An aspartate sat in the middle of the binding site, a negative charge on a helix that also offered a greasy isoleucine and methionine. The helix belonged to the target, a response regulatory domain-containing protein from unclassified Candidatus Aminicenantes, and facing it was a 69-residue helical minibinder.

Target sequence, possibly one domain of the full protein: MWPRTTFQPEKQVASSLSGKGWKILVVEDEAIIAMDIQSILNKIGFAQAEVVHTGEESIQKVASGRPHLVLMDIKLKGKLDGIQAAQEIFHQYNVPVIYITAFGDEGTLKRANGTARYGFITKPFEETDLQSTIQNALHKAYI

Starting binder: QSFKYLIRKIASGKITLKELRRLRREFKRPAALPLFRLAEKAIETGRMDELLEVLESNPEIREEIEAMQ

The predicted pose of the binder on its target:
């Protein structure tokens, strides 16, 4: 069950996206980064994002939770890397995925091929980069 | 300044927002940016205990915090 957040007076979500109750899943095995992403999402007006830590967990959570968007770290522990998990999520559930990448992931991003169509965010990221990439992806997928 | 030094300052629970922002400017390590943002929010909202719980979930960070006690 996805948590809910009351609208805040300083919400920055674009007018065409506001009021839609967007559910975002974060797939990240570094707790500090995951919490930072959740904090930024809350600040910009999204409901508290749920976090999972592996590609396998992400597929299960998408099946049960039906989020509107997934933020996927490419490098994950477990059998599936983030690209494999994202490909499965997109092909089975048609849920858009934004990749979270580290410097030096160029070869890995090449494997993403067409599944990078909703963008990527390079760590370490600025709040504005996260916000704009998410807003653009939601707009592209649902508006 | 080392990442351990930053953890010790944050975990002390006594760092002010002014001191944290000064450290952020002087530290100049972009990889620490998530931690600086979380610490600033924790100070502003009075929720440092929640941040410390997250930090303790990382074994290397937990060891540093326990050494302070």
């Amino acid at each position: 069950m996805w948590p809910r957040t009351t609208f805040q007076p300083e919400k920055q979500v674009a007018s065409s996206l506001s009021g839609k109750g967007w559910k975002i899943l974060v797939v990240e095995d570094e707790a500090i980064i995951a919490m930072d992403i959740q904090s930024i999402l809350n600040k910009i007006g999204f409901a508290q994002a749920e976090v999972v830590h592996t590609g396998e967990e992400s597929i299960q959570k998408v099946a049960s939770g039906r989020p509107h968007l997934v933020l996927m770290d490419i490098k994950l522990k477990g059998k599936l890397d983030g690209i494999q998990a994202a490909q499965e999520i997109f092909h089975q559930y048609n849920v858009p995925v934004i990749y979270i990448t580290a410097f030096g992931d160029e070869g890995t991003l090449k494997r993403a091929n067409g599944t990078a169509r909703y963008g990527f965010i390079t760590k370490p990221f600025e709040e504005t980069d996260l916000q704009s990439t998410i807003q653009n992806a939601l707009h592209k997928a649902y508006i | 300044q080392s990442f351990k030094y930053l953890i010790r300052k944050i975990a002390s629970g006594k760092i002010t927002l002014k001191e944290l922002r000064r450290l952020r400017r002087e530290f100049k390590r972009p990889a620490a940016l998530p931690l600086f943002r979380l610490a600033e929010k924790a100070i502003e909202t009075g929720r440092m205990d929640e941040l410390l719980e997250v930090l303790e979930s990382n074994p290397e960070i937990r060891e540093e915090i326990e050494a302070m006690q």

All structures here were computer models, and every effect on binding was predicted from them, not measured.

At the start, the binder's third helix presented P34, R37, L38 and K41 around that aspartate, target D36. Binder V54, L55 and I61, from the fourth and fifth helices, covered the nonpolar patch formed by target I32 and M35. All edits below were to the binder.

## Design 1: positions 37 and 41

The edits were R to A at position 37 and K to H at position 41. R37 had formed a salt bridge with target D36, hydrogen-bonded to the backbone of F125 and rested against E127, while K41 had hydrogen-bonded to target S39.

The design ranked far worse than the start, and no reliable binding pose emerged. Alanine cannot replace arginine's polar contacts, a likely cause, although the two edits were not separated.

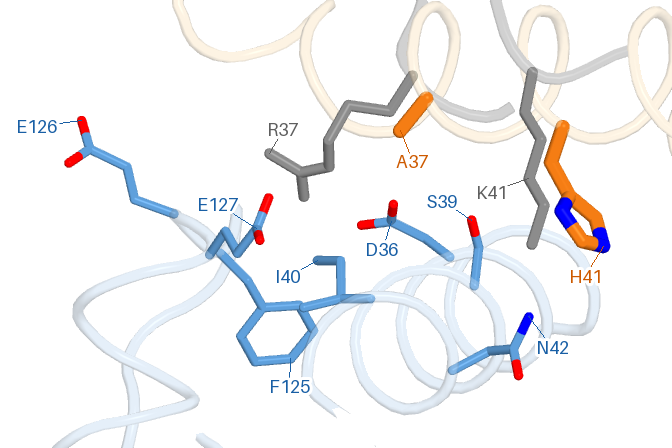
R to A at position 37 and K to H at position 41 near target D36, S39 and F125, with old side chains gray, new ones orange and target residues blue. Only one of the repeated predictions is pictured each time, with dashes for its possible hydrogen bonds; some don't hold up in repeat predictions, and the text doesn't count them.

## Design 2: positions 34 and 37

Again from the starting binder, P to I at position 34 accompanied R to Y at position 37. Both old residues had contacted target D36.

The calculation strongly disfavored the pair and could not place the binder with confidence. Tyrosine can donate a hydrogen bond but has no positive charge for the aspartate. Losing the proline may also have mattered.

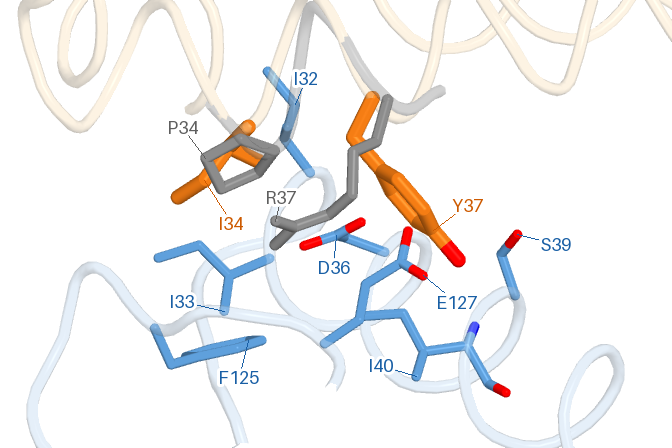
P to I at position 34 and R to Y at position 37, overlaid on the earlier pose near target D36 and F125.

## Design 3: positions 37 and 41

R to M at position 37 and K to M at position 41 replaced the partners of target D36 and S39.

These edits were expected to reduce affinity sharply, and the pose was uncertain. Methionine is long and flexible but uncharged, suggesting that reach alone could not substitute for the polar contacts.

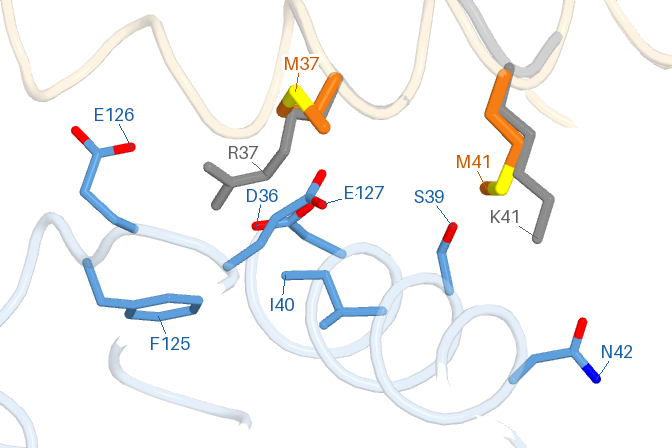
R to M at position 37 and K to M at position 41, overlaid on the earlier pose near target D36 and S39.

## Design 4: position 51

L to E at position 51 changed a fourth-helix leucine that had only grazed target M35.

This single edit ranked far worse, leaving the starting binder as the working design. No dependable pose was found. Such a light contact hardly explained the loss, but a charge in nonpolar surroundings may have upset the interface or the binder's own packing.

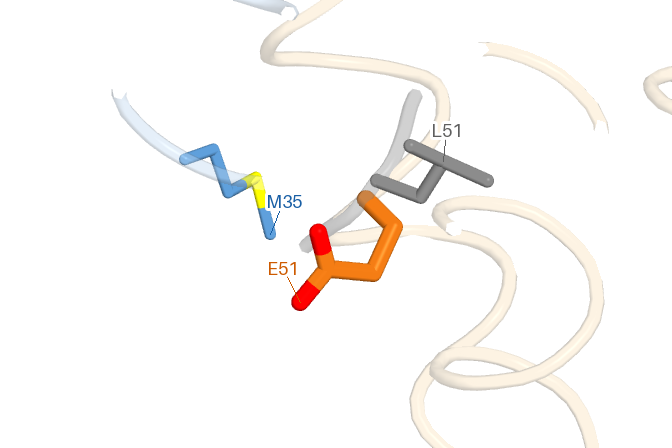
L to E at position 51, overlaid on the earlier pose beside target M35.

## Design 5: positions 54 and 61

V to P at position 54 came with I to Q at position 61. The valine had lain against target M35, the isoleucine against target I32.

The ranking was essentially unchanged, and neither edit was kept. P54 still met M35, while Q61 made no lasting target contact. The contact at 61 may have been dispensable, or the edits may have offset each other.

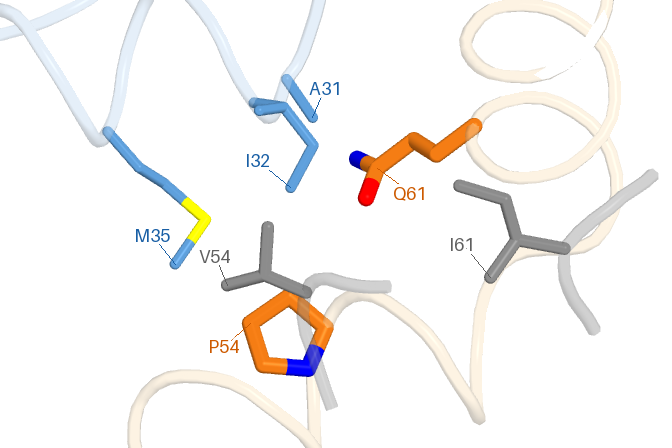
V to P at position 54 and I to Q at position 61, with target A31, I32 and M35.

## Design 6: positions 50 and 61

This design combined E to P at position 50 with I to Y at position 61. E50, in the fourth helix, had no consistent target contact, whereas I61 had leaned on target I32.

The calculation favored the pair, which became the working design. P50 brushed target M35, and Y61 kept the contact with I32. The ring may have covered I32 better, or removing a charge near M35 may have helped.

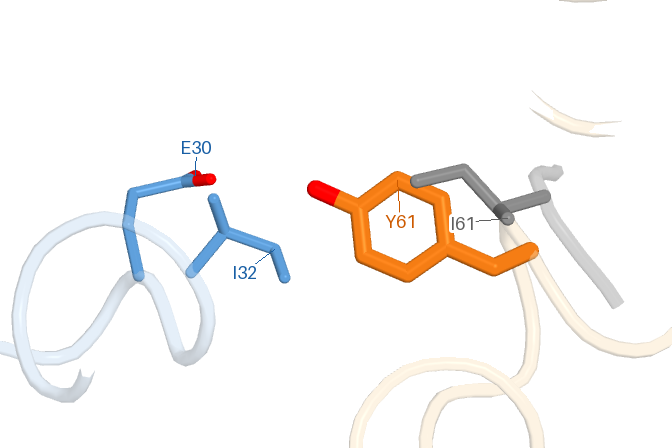
I to Y at position 61, with target E30 and I32.

## Design 7: position 58

N to V at position 58 altered a loop residue in faint contact with target A31.

The edit was expected to enhance affinity and was carried forward. V58 still only skimmed A31, and binder Y61 lost its contact with target I32, so the contacts did not explain the gain. A compact nonpolar residue perhaps suited the loop better.

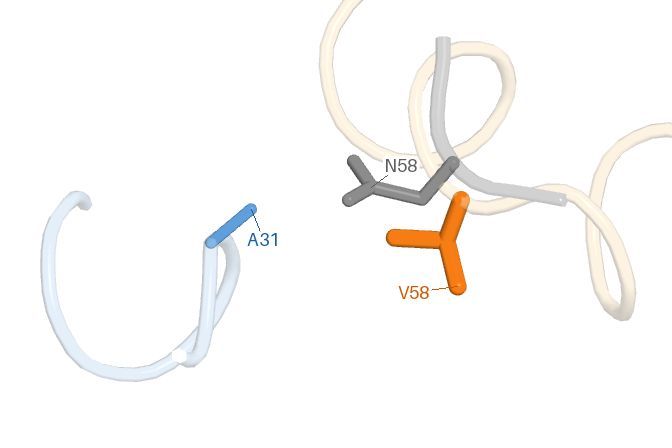
N to V at position 58, beside target A31.

## Design 8: position 38

L to R at position 38 replaced a leucine nestled among target I32, M35 and D36.

It ranked far below the working design, with no trustworthy pose. Although D36 offered an opposite charge nearby, arginine was probably too long and polar for the space beside I32 and M35.

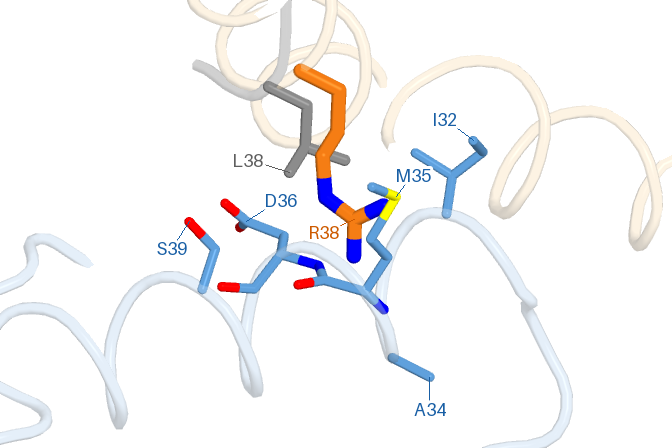
L to R at position 38, overlaid on the earlier pose near target I32, M35 and D36.

## Design 9: positions 37 and 58

R to A at position 37 was paired with V to M at position 58. R37 had engaged target D36, F125 and E127, and V58 had lightly touched target A31.

A large drop in affinity was predicted, and the binder's placement became uncertain. Neither edit was isolated, but this and the earlier replacements of R37 all pointed to the missing arginine.

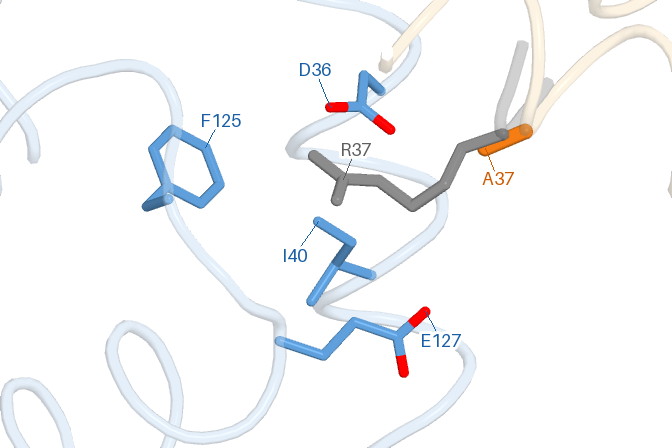
R to A at position 37, overlaid on the earlier pose near target D36, F125 and E127.

## Design 10: positions 41 and 56

The edits were K to H at position 41 and E to K at position 56. K41 had hydrogen-bonded to target S39, while E56, in the fourth helix, had no regular target partner.

This design ranked better, and both edits were kept. H41 now rested against target K43, and K56 made no persistent contact. Removing a positive charge near K43 could have helped, as could the charge reversal at 56. Histidine's acceptability here further implicated the loss of R37 in design 1.

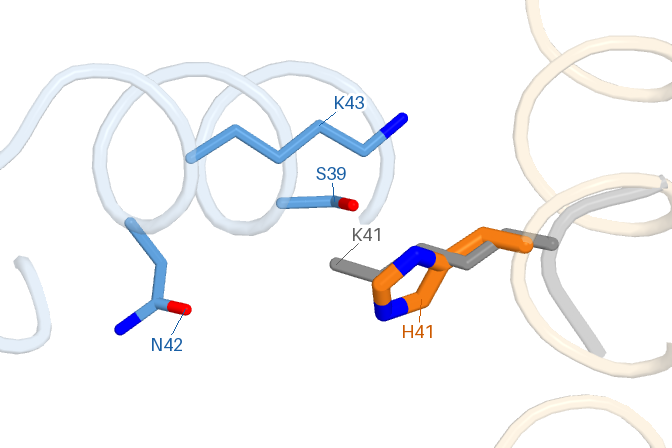
K to H at position 41, with target S39, N42 and K43.

## Design 11: position 58

V to L at position 58 enlarged the loop residue that had grazed target A31.

The calculation disfavored it, so valine stayed. L58 reached target I32, but an added contact need not be an improvement. The longer side chain may have crowded its neighbors or strained the loop.

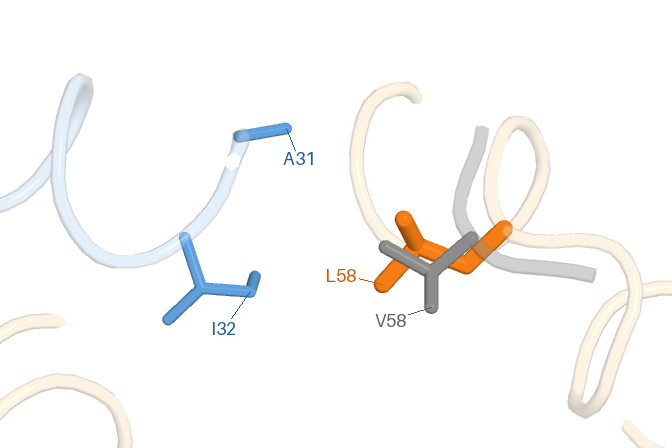
V to L at position 58, with target A31 and I32.

## Design 12: positions 35 and 38

L to Y at position 35 joined L to E at position 38, both in the third helix. L35 had just reached target I32, and L38 had sat against I32, M35 and D36.

The result ranked far worse and lacked a convincing pose. Glutamate would put a negative charge beside both D36 and the nonpolar patch, a plausible cause, though the bulky tyrosine may have contributed.

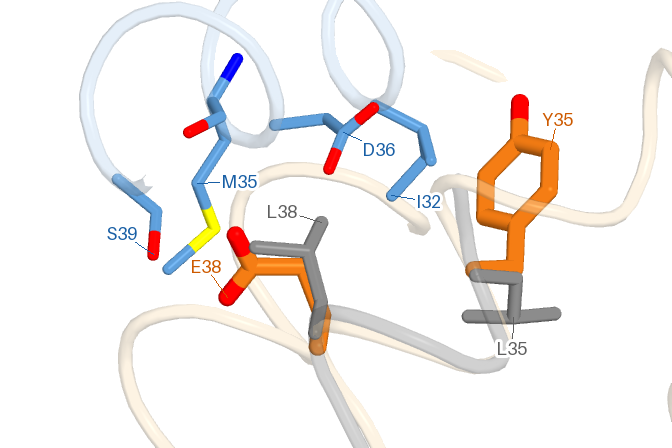
L to Y at position 35 and L to E at position 38, overlaid on the earlier pose near target I32, M35 and D36.

## Design 13: positions 11, 55 and 63

Three edits came together: A to G at position 11, L to M at position 55 and E to R at position 63. Only L55 had made steady contact, with target I32. A11 lay in the first helix and E63 in the fifth.

Expected to enhance affinity, the trio entered the working design. M55 touched I32 only lightly, binder Y61 regained its contact there, and neither G11 nor R63 engaged the target. Flexible methionine may have made room for the tyrosine, but no single edit could be credited.

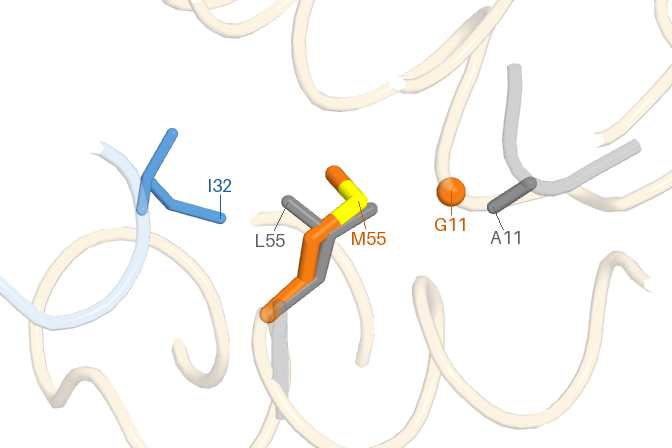
L to M at position 55 and A to G at position 11, with target I32.

## Design 14: positions 51 and 55

L to F at position 51 accompanied M to L at position 55. By now L51 sat against target M35, while M55 skimmed target I32.

The pair was strongly disfavored by the calculation. F51 still met M35 and L55 settled onto I32, but binder L35 lost the packing it had by then gained against I32. Since earlier working designs had carried L55, crowding by phenylalanine seemed the likelier cause, though this was not isolated.

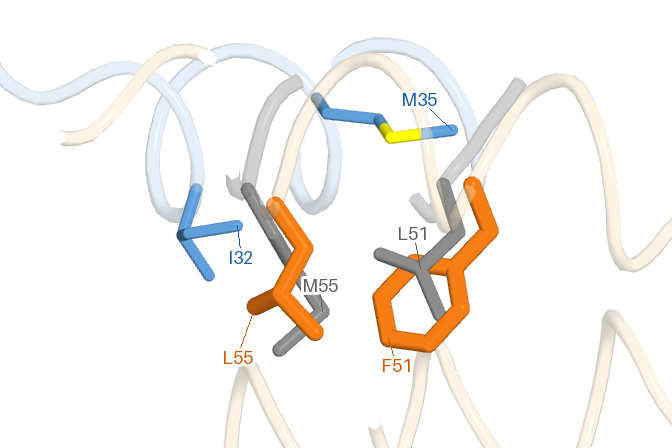
L to F at position 51 and M to L at position 55, with target I32 and M35.

## Design 15: positions 33, 38 and 58

The edits were L to H at position 33, L to P at position 38 and V to F at position 58. L33, in the third helix, had brushed target F125 and E126. L38 had covered target I32, M35 and D36, and V58 had grazed target A31.

The design ranked far worse, and its pose was unresolved. Proline could have distorted the third helix while removing leucine's packing, but the other edits may have shared the blame.

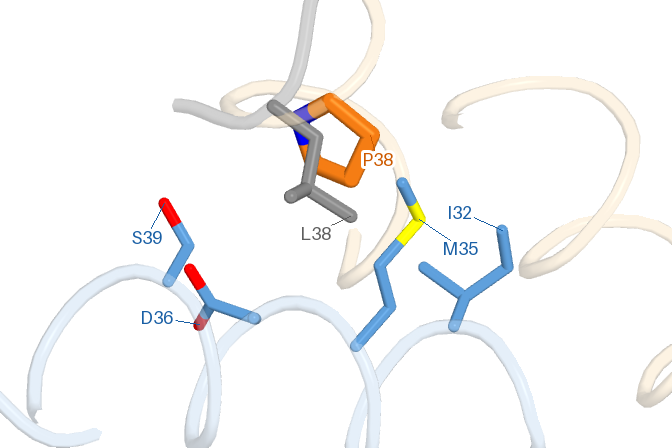
L to P at position 38, overlaid on the earlier pose near target I32, M35 and D36.

## Design 16: position 38

L to H at position 38 changed only the leucine lying against target I32, M35 and D36.

Affinity was expected to fall steeply, and no reliable pose appeared. A flat, polar ring probably fitted this spot poorly, consistent with the other replacements of L38.

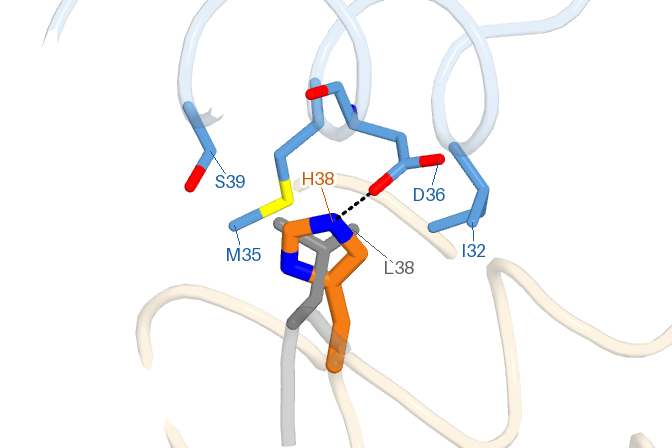
L to H at position 38, with target I32, M35, D36 and S39.

## What the predictions favored

Design 13 was the best overall and ranked far better than the start, with a confidently modelled interface. It carried G11, H41, P50, M55, K56, V58, Y61 and R63.

Final binder: QSFKYLIRKIGSGKITLKELRRLRREFKRPAALPLFRLAEHAIETGRMDPLLEVMKSVPEYRREIEAMQ

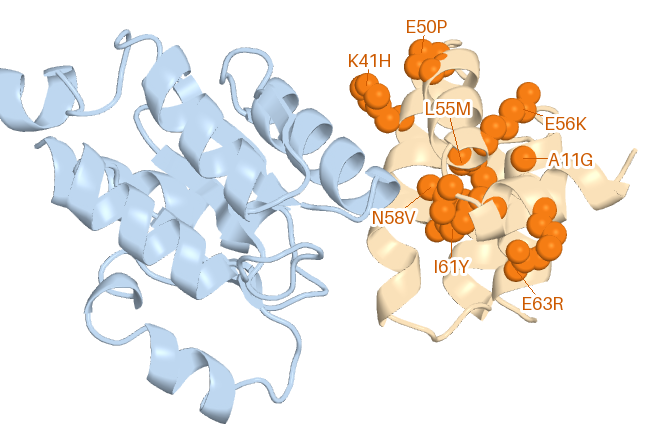
The final complex, with the target pale blue, the binder pale orange and side chains that differ from the start as orange spheres.

The predictions favored two anchors on the binder's third helix: arginine at 37, to pair with target D36 and the F125 backbone, and leucine at 38, against target I32, M35 and D36. Around them, binder L35 and Y61 covered target I32, binder L51 and V54 covered target M35, and prolines at 30 and 34 met target P124 and D36, respectively. At loop position 58, compact valine was preferred to asparagine or leucine.

The calculations disfavored every design that gave up R37, put a charged or polar residue or proline at 38, or placed glutamate or phenylalanine at 51. In these models, the target wanted one well-placed positive charge for its aspartate and closely fitting, mostly nonpolar side chains over the patch beside it.